Nanobody design against a clostridial (2Fe-2S)-binding protein

The target is a (2Fe-2S)-binding protein, or possibly one domain of it, from a bacterium of the class Clostridia.

Target sequence: MLGKAVPNETVANLVKMNKSPINECKDYTICLNSKCKVAYFSEEDMLLTKDIKVPIWYKDDATEKYACYCNRVTIDEVKNATIENNVKNLKELMNYTNVMKNGQCKKNHPFGKCCSTELNKLIEKYKN

The binder is a 112-residue nanobody, starting from this sequence: EVQLVESGGGLVQAGGSLRLSCVASGITISDILLAWYRQPPGNERDWVATIFRRVKSYADSVKGRFTVSRDNAKNTLYLQMNSLEPEDTATYYCWDTSSEIWGQGTLVTVSS

This is the structural model for those sequences.
């Protein structure tokens, strides 16, 4: 199965208000496939990308590709800052972008996890 | 080694019905996300429906007319298409989200 377990708190915060309340007994998984229209699924329901308050960065239908969801910092902003300023680590990246400032990733990030891991991967990908 | 083979397409008049089949080999379909997509002539592939176990979701354009289902014993995914319209003319593909394997497609032509 192509997915990761996601806390119900994350799904409940990110689902649009016009959907049924997310109950605590569901075991949600996020679909990791970029072409899949499903965002979150369980044995009881399916939530589509259109049902979610934020774009999911790896999905083909994403309107924006955020690296940091709390402050809406895009992947392109991180890439450009890393290349243009010779950024070597996350601390330096924070000097040029709003990443990691006042974060509540369990509520705001589609995986319900801290964005630092993904930010470090982006820095490693683009640093000199 | 994973293969998805679609069948059941053909020429049908508007208002008619067709049932498409997608037989899977090399994977077991019972616990994966499966989808139907369609590609109208000269256009991009459009999502039609997704199924996971008993849970189903549909594109707005086909809700109430199309039903996705599966038979785990036959390792087969189905799409029942009712009240067909000329706009439903497309090559229909089944798709396994986990392996990203596409079938070869089956052509549905709906004449007015």
């Amino acid at each position: 199965m192509l997915g990761k377990a996601v806390p119900n708190e994350t799904v409940a915060n990110l689902v649009k208000m016009n959907k049924s309340p997310i109950n605590e007994c569901k075991d949600y998984t996020i679909c990791l496939n970029s072409k899949c229209k499903v965002a979150y699924f369980s044995e009881e329901d399916m939530l589509l990308t259109k049902d979610i308050k934020v774009p999911i960065w790896y999905k083909d239908d994403a309107t924006e590709k955020y690296a940091c969801y709390c402050n809406r910092v895009t992947i392109d902003e991180v890439k450009n800052a890393t290349i243009e300023n010779n950024v070597k680590n996350l601390k330096e990246l924070m000097n040029y972008t709003n990443v990691m400032k006042n974060g509540q990733c369990k509520k705001n990030h589609p995986f319900g996890k801290c964005c630092s891991t993904e930010l470090n991967k982006l820095i490693e990908k683009y640093k000199n | 080694e994973v293969q998805l083979v679609e069948s059941g397409g053909g020429l049908v008049q508007a208002g008619g019905s067709l049932r498409l089949s997608c037989v899977a080999s090399g994977i077991t379909i019972s616990d994966i996300l499966l989808a139907w997509y369609r590609q109208p002539p000269g256009n991009e592939r459009d999502w039609v429906a997704t199924i996971f176990r008993r849970v189903k979701s549909y594109a707005d354009s086909v809700k109430g007319r199309f039903t996705v289902s599966r038979d785990n014993a036959k390792n087969t995914l189905y799409l029942q298409m009712n009240s067909l319209e000329p706009e439903d003319t497309a090559t229909y593909y089944c798709w396994d989200t986990s392996s990203e394997i596409w079938g070869q497609g089956t052509l549905v032509t709906v004449s007015s």

The site runs mainly from C31 to K50 of the target, with L2 alongside. It includes nonpolar side chains (C31, C36, V38, F41, M46, L48), an acidic loop (E43, E44, D45) and the lysines K35, K37 and K50. Numbering is sequential along each chain and follows no antibody scheme. All structures and outcomes here are computer predictions, and real binding may differ.

1. What happens with L to M at position 33 and W to V at position 95? The binder's L33, in CDR1, rests against target C31 and F41, while its W95, in CDR3, covers target N33, K35 and C36. The predicted effect is negative, and the starting design stays. M33 shifts to target V38 and F41, and V95 makes no lasting contact. Losing the broad tryptophan ring is the likelier cause, though neither substitution is tested alone.

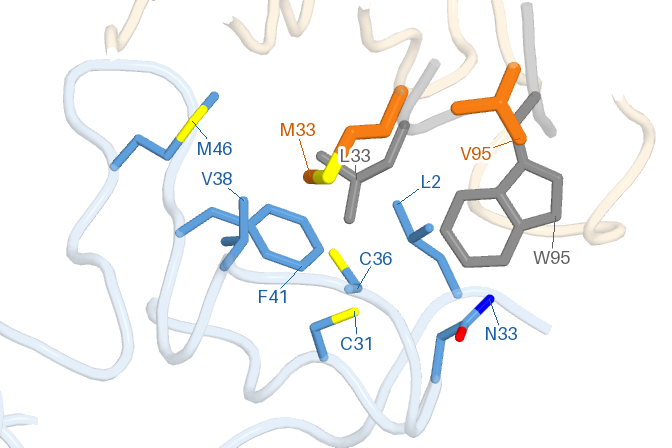
L33M and W95V near target C31, N33, C36, V38 and F41, with old side chains gray, new ones orange and target residues blue. The close-ups each come from a single predicted structure, whose polar contacts are dashed; some don't hold up in repeat predictions, and the text doesn't count them.

2. How does the binder respond to F to V at position 52, V to I at 55 and S to G at 98? In CDR2, F52 lies against target F41 and S42, and V55 against target E43 through M46; S98 in CDR3 only grazes target L2. Predicted affinity falls sharply, and the variant is dropped. It cannot be placed reliably on the target. Removing the ring beside F41 may be responsible, as may crowding at 55.

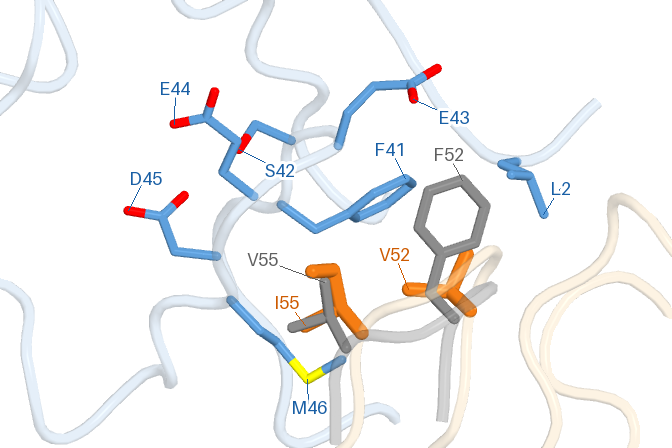
V55I and F52V beside target F41, S42, E43 and M46.

3. What about L to M at position 33, F to Y at 52 and R to K at 53? The binder's L33 and F52 both meet target F41, and its R53 forms a salt bridge with target E43. This combination is predicted to be helpful and becomes the best design so far. M33 trades target C31 for V38, Y52 keeps the contacts with F41 and S42, and K53 keeps the salt bridge. The flexible methionine may fit this nonpolar patch better, but the credit belongs to the set.

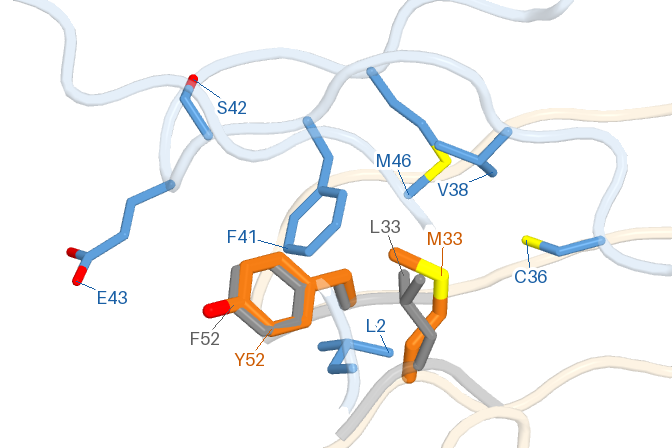
L33M and F52Y near target V38, F41, S42 and E43.

4. Does D to N at position 31 matter? The binder's D31, in CDR1, has no lasting contact with the target. Predicted affinity is essentially unchanged, so D31 stays. The asparagine also remains out of contact, which probably explains why removing the charge does so little.

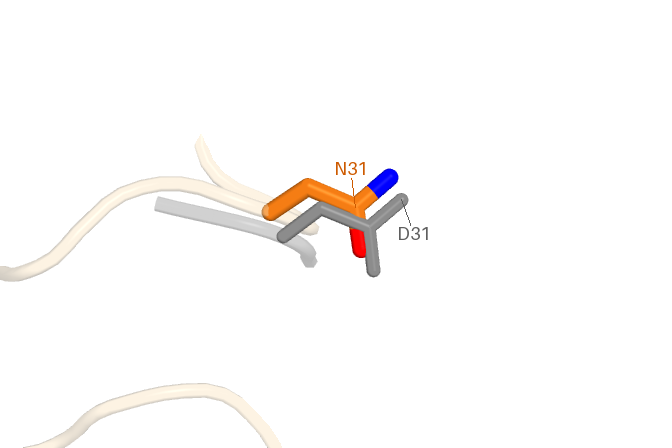
D31N, with no target residue close enough to draw.

5. What follows from M to T at position 33, Y to P at 52 and V to S at 55? The binder's M33 and Y52 flank target F41, and its V55 sits against target E44, D45 and M46. The predicted effect is strongly negative, and none is kept. No dependable binding arrangement emerges. All three substitutions remove nonpolar surface, and proline may also distort CDR2.

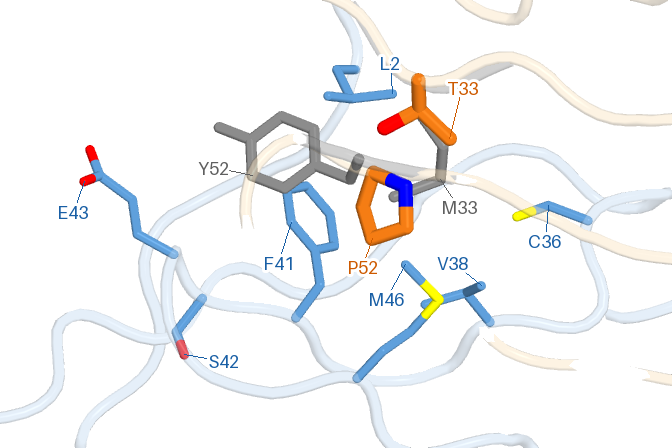
M33T and Y52P, overlaid on the earlier design's pose, near target V38, F41 and S42.

6. How do K to L at position 53, V to R at 55 and S to P at 98 fare? The binder's K53 pairs with target E43, V55 adjoins the acidic loop, and S98 contacts target L2. The set is predicted to be very harmful and is discarded. The binder's position becomes uncertain. Arginine might seem suited to an acidic loop, but it may be too long for this spot; the lost salt bridge at 53 and the proline in CDR3 could also contribute.

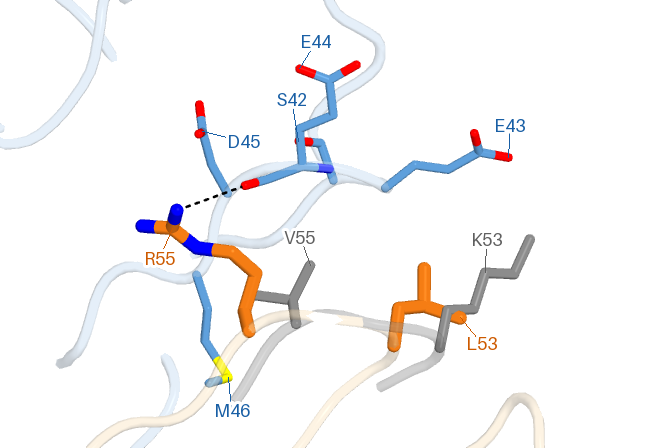
V55R and K53L beside target E43, E44, D45 and M46.

7. What comes of T to Q at position 50, I to V at 51 and V to W at 55? In the binder's CDR2, T50 sits against target V38 and M46, I51 brushes M46, and V55 meets E44 through M46. Predicted affinity falls steeply, leaving the best design so far unchanged. The model finds no convincing complex. Larger side chains at 50 and 55 plausibly hold CDR2 away from target M46.

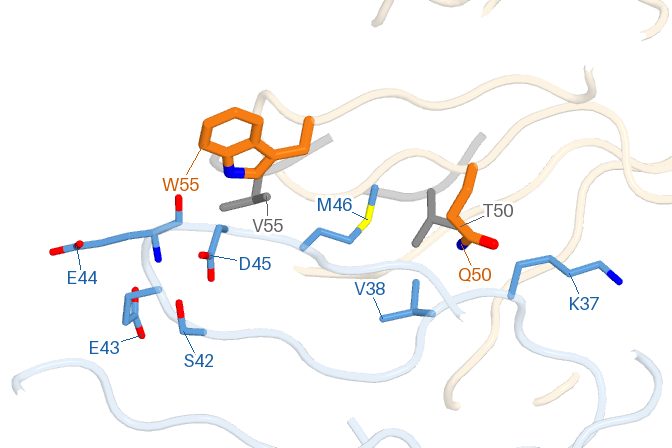
V55W and T50Q near target V38, E44, D45 and M46.

8. What does Y to G at position 58 do? The binder's Y58, at the end of CDR2, makes only glancing contact with target L48. Predicted affinity rises, and G58 is carried forward. The glycine has no lasting target contact, but elsewhere the binder's framework residue W102 now meets target K35. Removing the ring or loosening the backbone may let the binder settle differently, though the local contacts do not explain the gain.

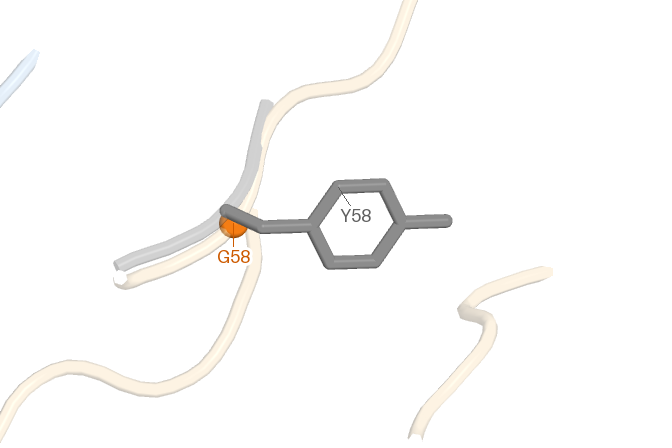
Y58G, with no target residue near enough to be shown.

9. What is the effect of V to A at position 55 and T to V at 97? The binder's V55 lies against target E44, D45 and M46. Its T97, in CDR3, touches target N33 and C36 and hydrogen-bonds to N33 through its backbone. The predicted effect is positive, making this the best design so far. V97 keeps those contacts and adds target L2, which suits a nonpolar side chain. A55 keeps its neighbors and gains a backbone-to-backbone hydrogen bond with target E43, perhaps because its small size permits a closer approach. The binder's R54 also bonds to that backbone and takes over the E43 salt bridge from K53, while framework Y37 loses a hydrogen bond to the backbone of target K35. Neither substitution's share is isolated.

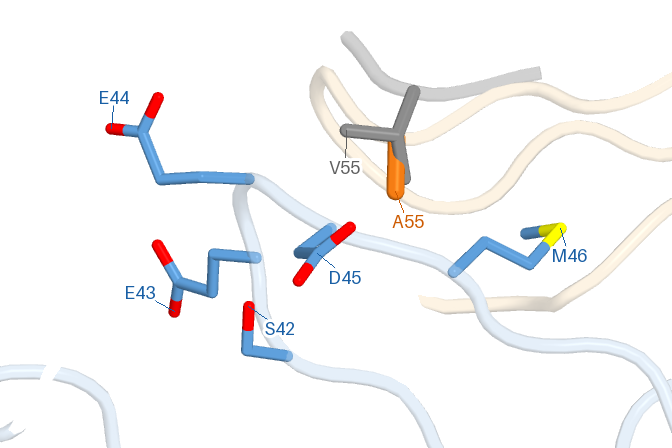
V55A beside target E43, E44, D45 and M46.

10. Where do T to W at position 50, Y to V at 52 and K to S at 56 lead? The binder's T50 meets target V38 and M46, Y52 spans target L2 and F41 through E43, and K56 skims M46. Their predicted effect is severely negative, so they are left behind. The modelled complex is unreliable. Tryptophan probably crowds position 50, while valine cannot cover the surface that the ring at 52 did.

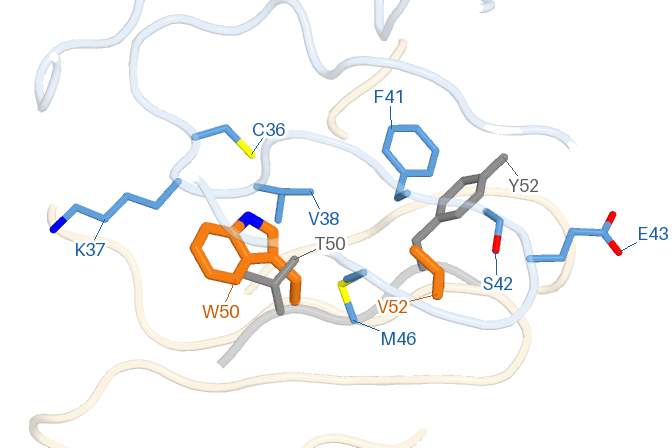
Y52V and T50W near target V38, F41, S42 and M46.

11. What about Y to W at position 52, A to V at 55 and S to A at 57? The binder's Y52 lies over target F41 and its neighbors, A55 bonds to the backbone of target E43, and S57 touches target M46. The variant is predicted to be harmless but no better, and is not adopted. W52 retains F41, S42 and E43 but loses L2, and A57 adds target L48. The binder's backbone bonds to E43 vanish, the salt bridge returns from R54 to K53, and Y37 regains its hydrogen bond. These gains and losses may cancel.

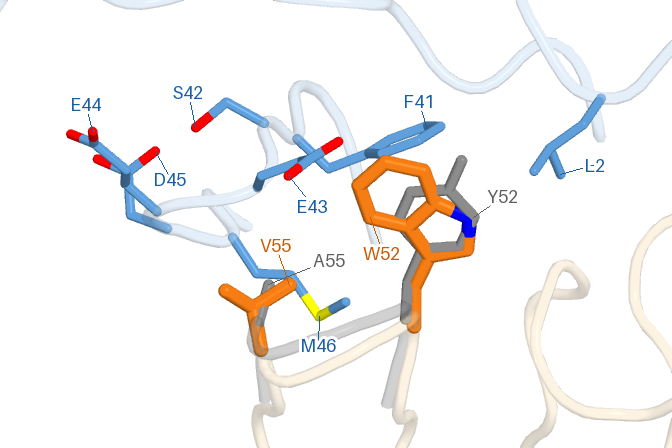
A55V and Y52W beside target F41, S42, E43 and M46.

12. How does the design take R to H at position 54 and V to M at 97? The binder's R54 forms salt bridges with target E43 and E44, and V97 sits among target L2, N33 and C36. Predicted affinity falls, so both original residues stay. H54, probably mostly uncharged, keeps the backbone bond to E43 but loses the salt bridges. M97 reaches target C31 but loses the hydrogen bond to N33, and the binder's W95 slips off C36. Either substitution could account for the decline.

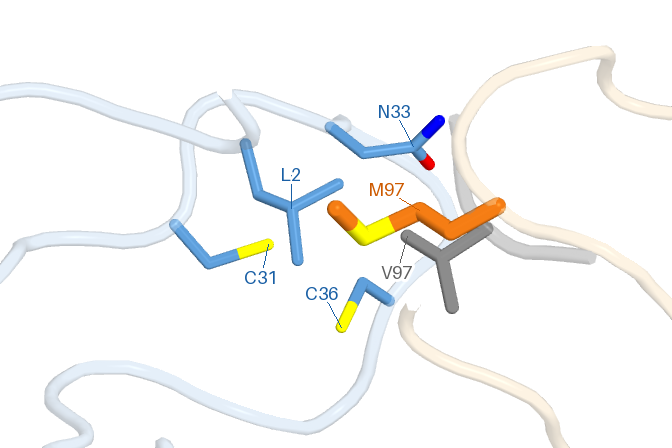
V97M among target L2, C31, N33 and C36.

13. What results from M to Y at position 33, T to I at 50 and I to T at 51? The binder's M33 contacts target L2, V38 and F41, T50 contacts V38 and M46, and I51 lightly touches M46. The predicted effect is strongly negative, and the variant is set aside. Y33 trades V38 for target C31 and C36, positions 50 and 51 keep their partners, and the binder's W95 leaves target K35. The added bulk may shift the binder, but these modest changes do not explain so large a drop.

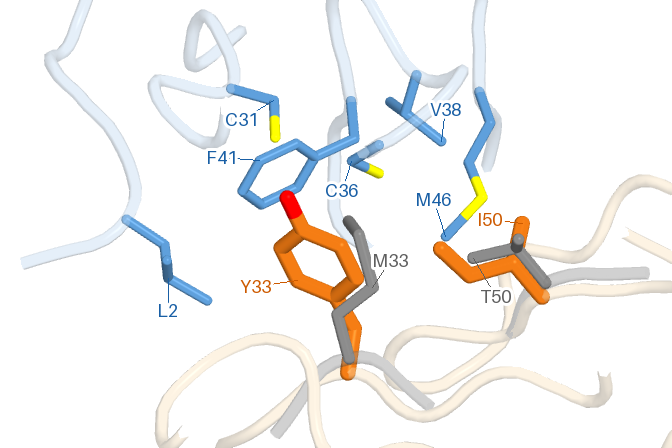
M33Y and T50I near target C31, C36, V38, F41 and M46.

14. What happens with T to I at position 50 and R to P at 54? The binder's T50 rests on target V38 and M46, while R54 engages target E43 and E44. This pair is predicted to be harmful and is not kept. I50 has the same partners, but P54 merely touches E43, and the binder's S57 loses target M46. Proline has neither a charge nor a backbone NH, which probably costs more than the returning K53 salt bridge and Y37 hydrogen bond supply.

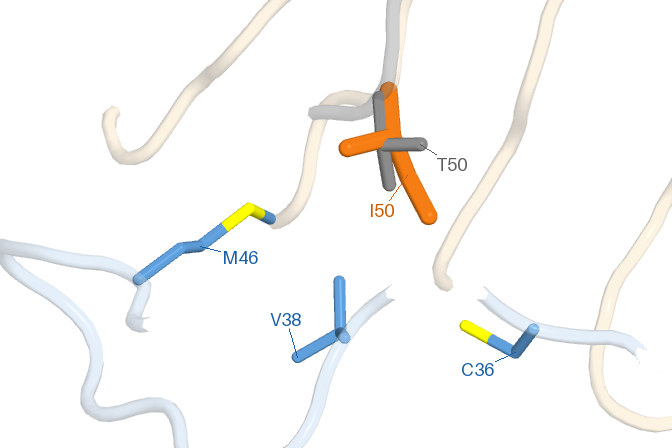
T50I near target C36, V38 and M46.

15. How do T to D at position 50, K to Y at 53 and K to Y at 56 play out? The binder's T50 faces target V38 and M46, K53 lies against E43, and K56 grazes M46. Predicted affinity falls a long way, and the best design so far stands. No trustworthy placement is found. Burying aspartate against nonpolar residues is probably costly, and its negative charge may also be unwelcome near an acidic loop.

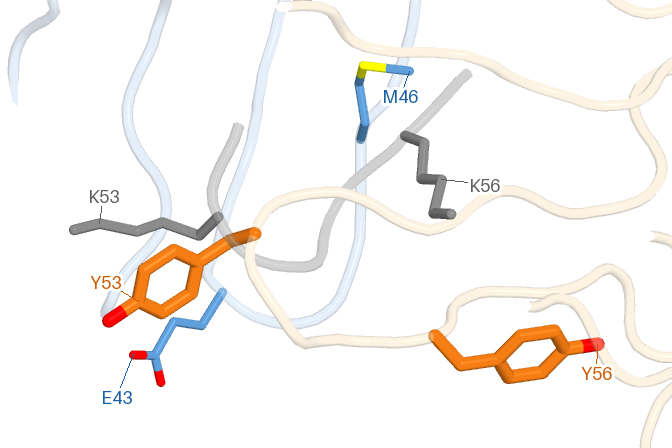
K53Y and K56Y near target E43 and M46.

16. What do I to P at position 51 and S to G at 57 do? Both binder residues meet target M46, I51 only faintly. They are predicted to be very harmful together and are discarded. The binder no longer docks in a well-defined way. With so little direct contact at stake, the likelier cause is a disturbed CDR2 shape, since proline restricts the backbone and glycine loosens it.

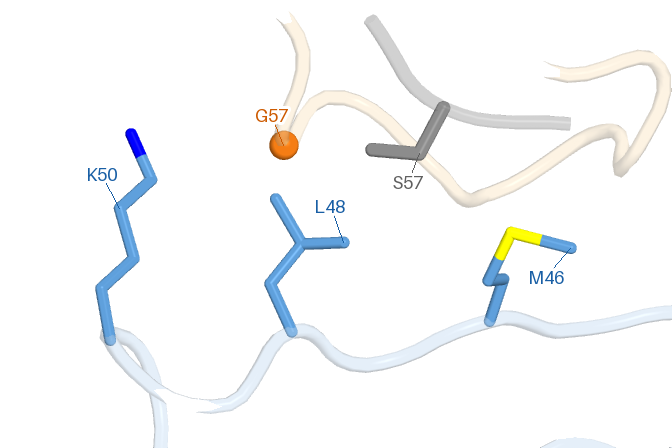
S57G, overlaid on the earlier design's pose, near target M46, L48 and K50.

17. What about I to L at position 51, K to I at 53 and K to M at 56? The binder's I51 and K56 brush target M46, and K53 touches target E43 without a salt bridge. The predicted effect is neutral, and the best design so far is retained. Each new residue keeps the old one's contact. Both lysine charges appear dispensable here, possibly because the binder's R54 already pairs with the acidic loop.

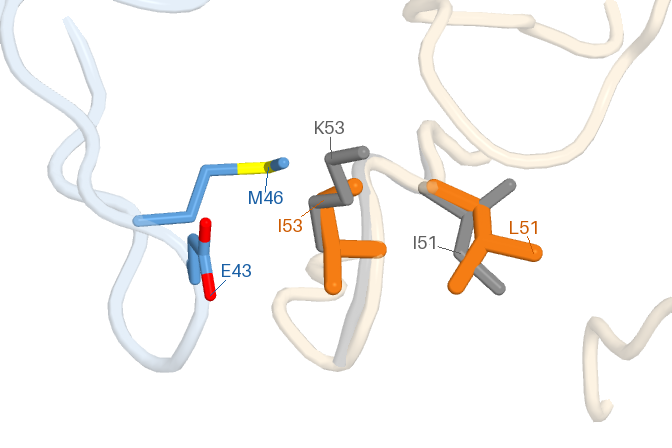
K53I and I51L near target E43 and M46.

18. How does the interface respond to Y to R at position 52 and A to M at 55? The binder's Y52 covers target L2 and F41 through E43, and A55 sits close against the acidic loop. Predicted affinity falls, and neither is adopted. R52 touches only F41, while M55 lies along E43 through M46 without the backbone bond. The binder's R54 loses its bonds to E43 and T50 loses target V38, although K53 and Y37 recover their polar contacts. Losing the ring and adding bulk at 55 probably loosen the fit.

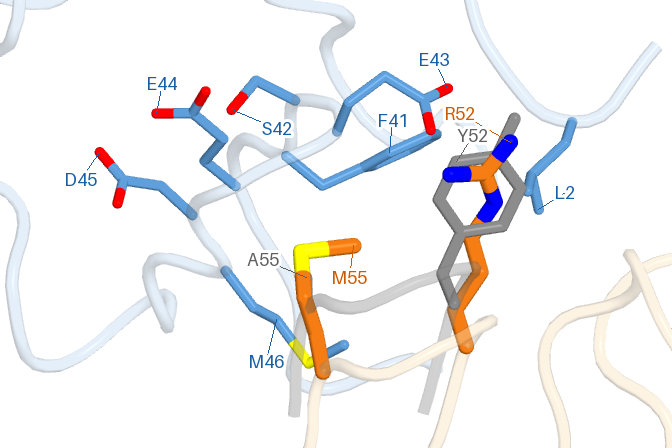
A55M and Y52R beside target F41, E43, E44 and M46.

19. What comes of T to P at position 50, S to L at 98 and E to D at 100? The binder's T50 contacts target V38 and M46, S98 skims target L2, and E100 in CDR3 hydrogen-bonds to target N33. The predicted effect is heavily negative, so the variant is dropped. Yet P50 keeps its partners, L98 reaches target M1, L2 and F41 and bonds to the L2 backbone, and D100 adds a salt bridge with target K35. The binder's Y37 regains its hydrogen bond, while M33 and V97 lose L2. The contacts do not explain the size of the loss; proline may strain the strand leading into CDR2.

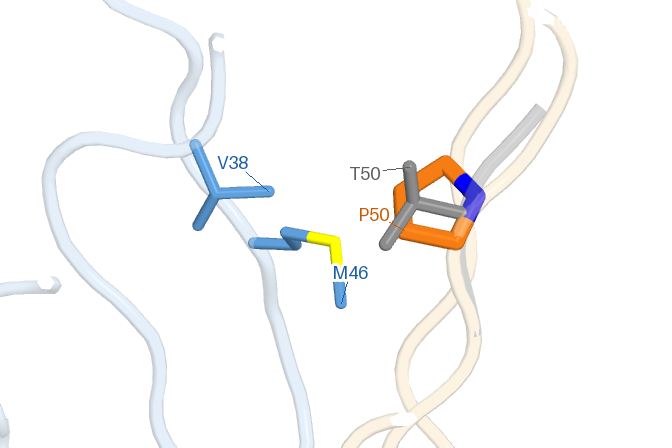
T50P beside target V38 and M46.

The best design overall is variant 9, which carries L33M, F52Y, R53K, V55A, Y58G and T97V. It is predicted to bind far better than the starting design, and its interface is modelled with confidence.

Final sequence: EVQLVESGGGLVQAGGSLRLSCVASGITISDIMLAWYRQPPGNERDWVATIYKRAKSGADSVKGRFTVSRDNAKNTLYLQMNSLEPEDTATYYCWDVSSEIWGQGTLVTVSS

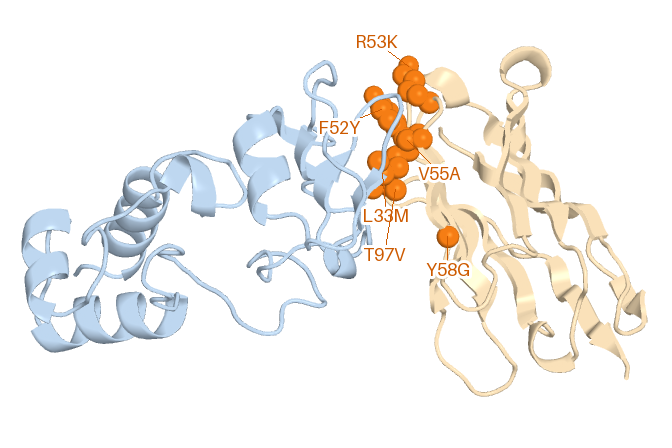
The final complex, with the target pale blue, the binder pale orange and the side chains that differ from the start as orange spheres.

What does this target want from a binder? The predictions favor nonpolar cover for target L2, V38, F41 and M46, supplied by the binder's M33, an aromatic ring at 52 and a compact T50. At the acidic loop they favor a small nonpolar residue at 55, alanine or valine, and a positive side chain nearby, best represented by R54. Around target N33, K35 and C36, they favor the broad W95 with V97 beside it. Glycine at 58 is the only predicted gain traced to a single substitution.

The binder's W47 against target K37 and L48, D60 paired with target K50, and W102 against target K35 complete the modelled interface but are never varied. Its E100 hydrogen-bonds to target N33, while positions 31, 53 and 56 tolerate some change.

The predictions argue against replacing the binder's T50, removing the ring at 52 or 95, going larger than valine at 55, or putting proline into CDR2. Each of these warnings comes from substitutions made in combination, so the blame on any one position remains an inference.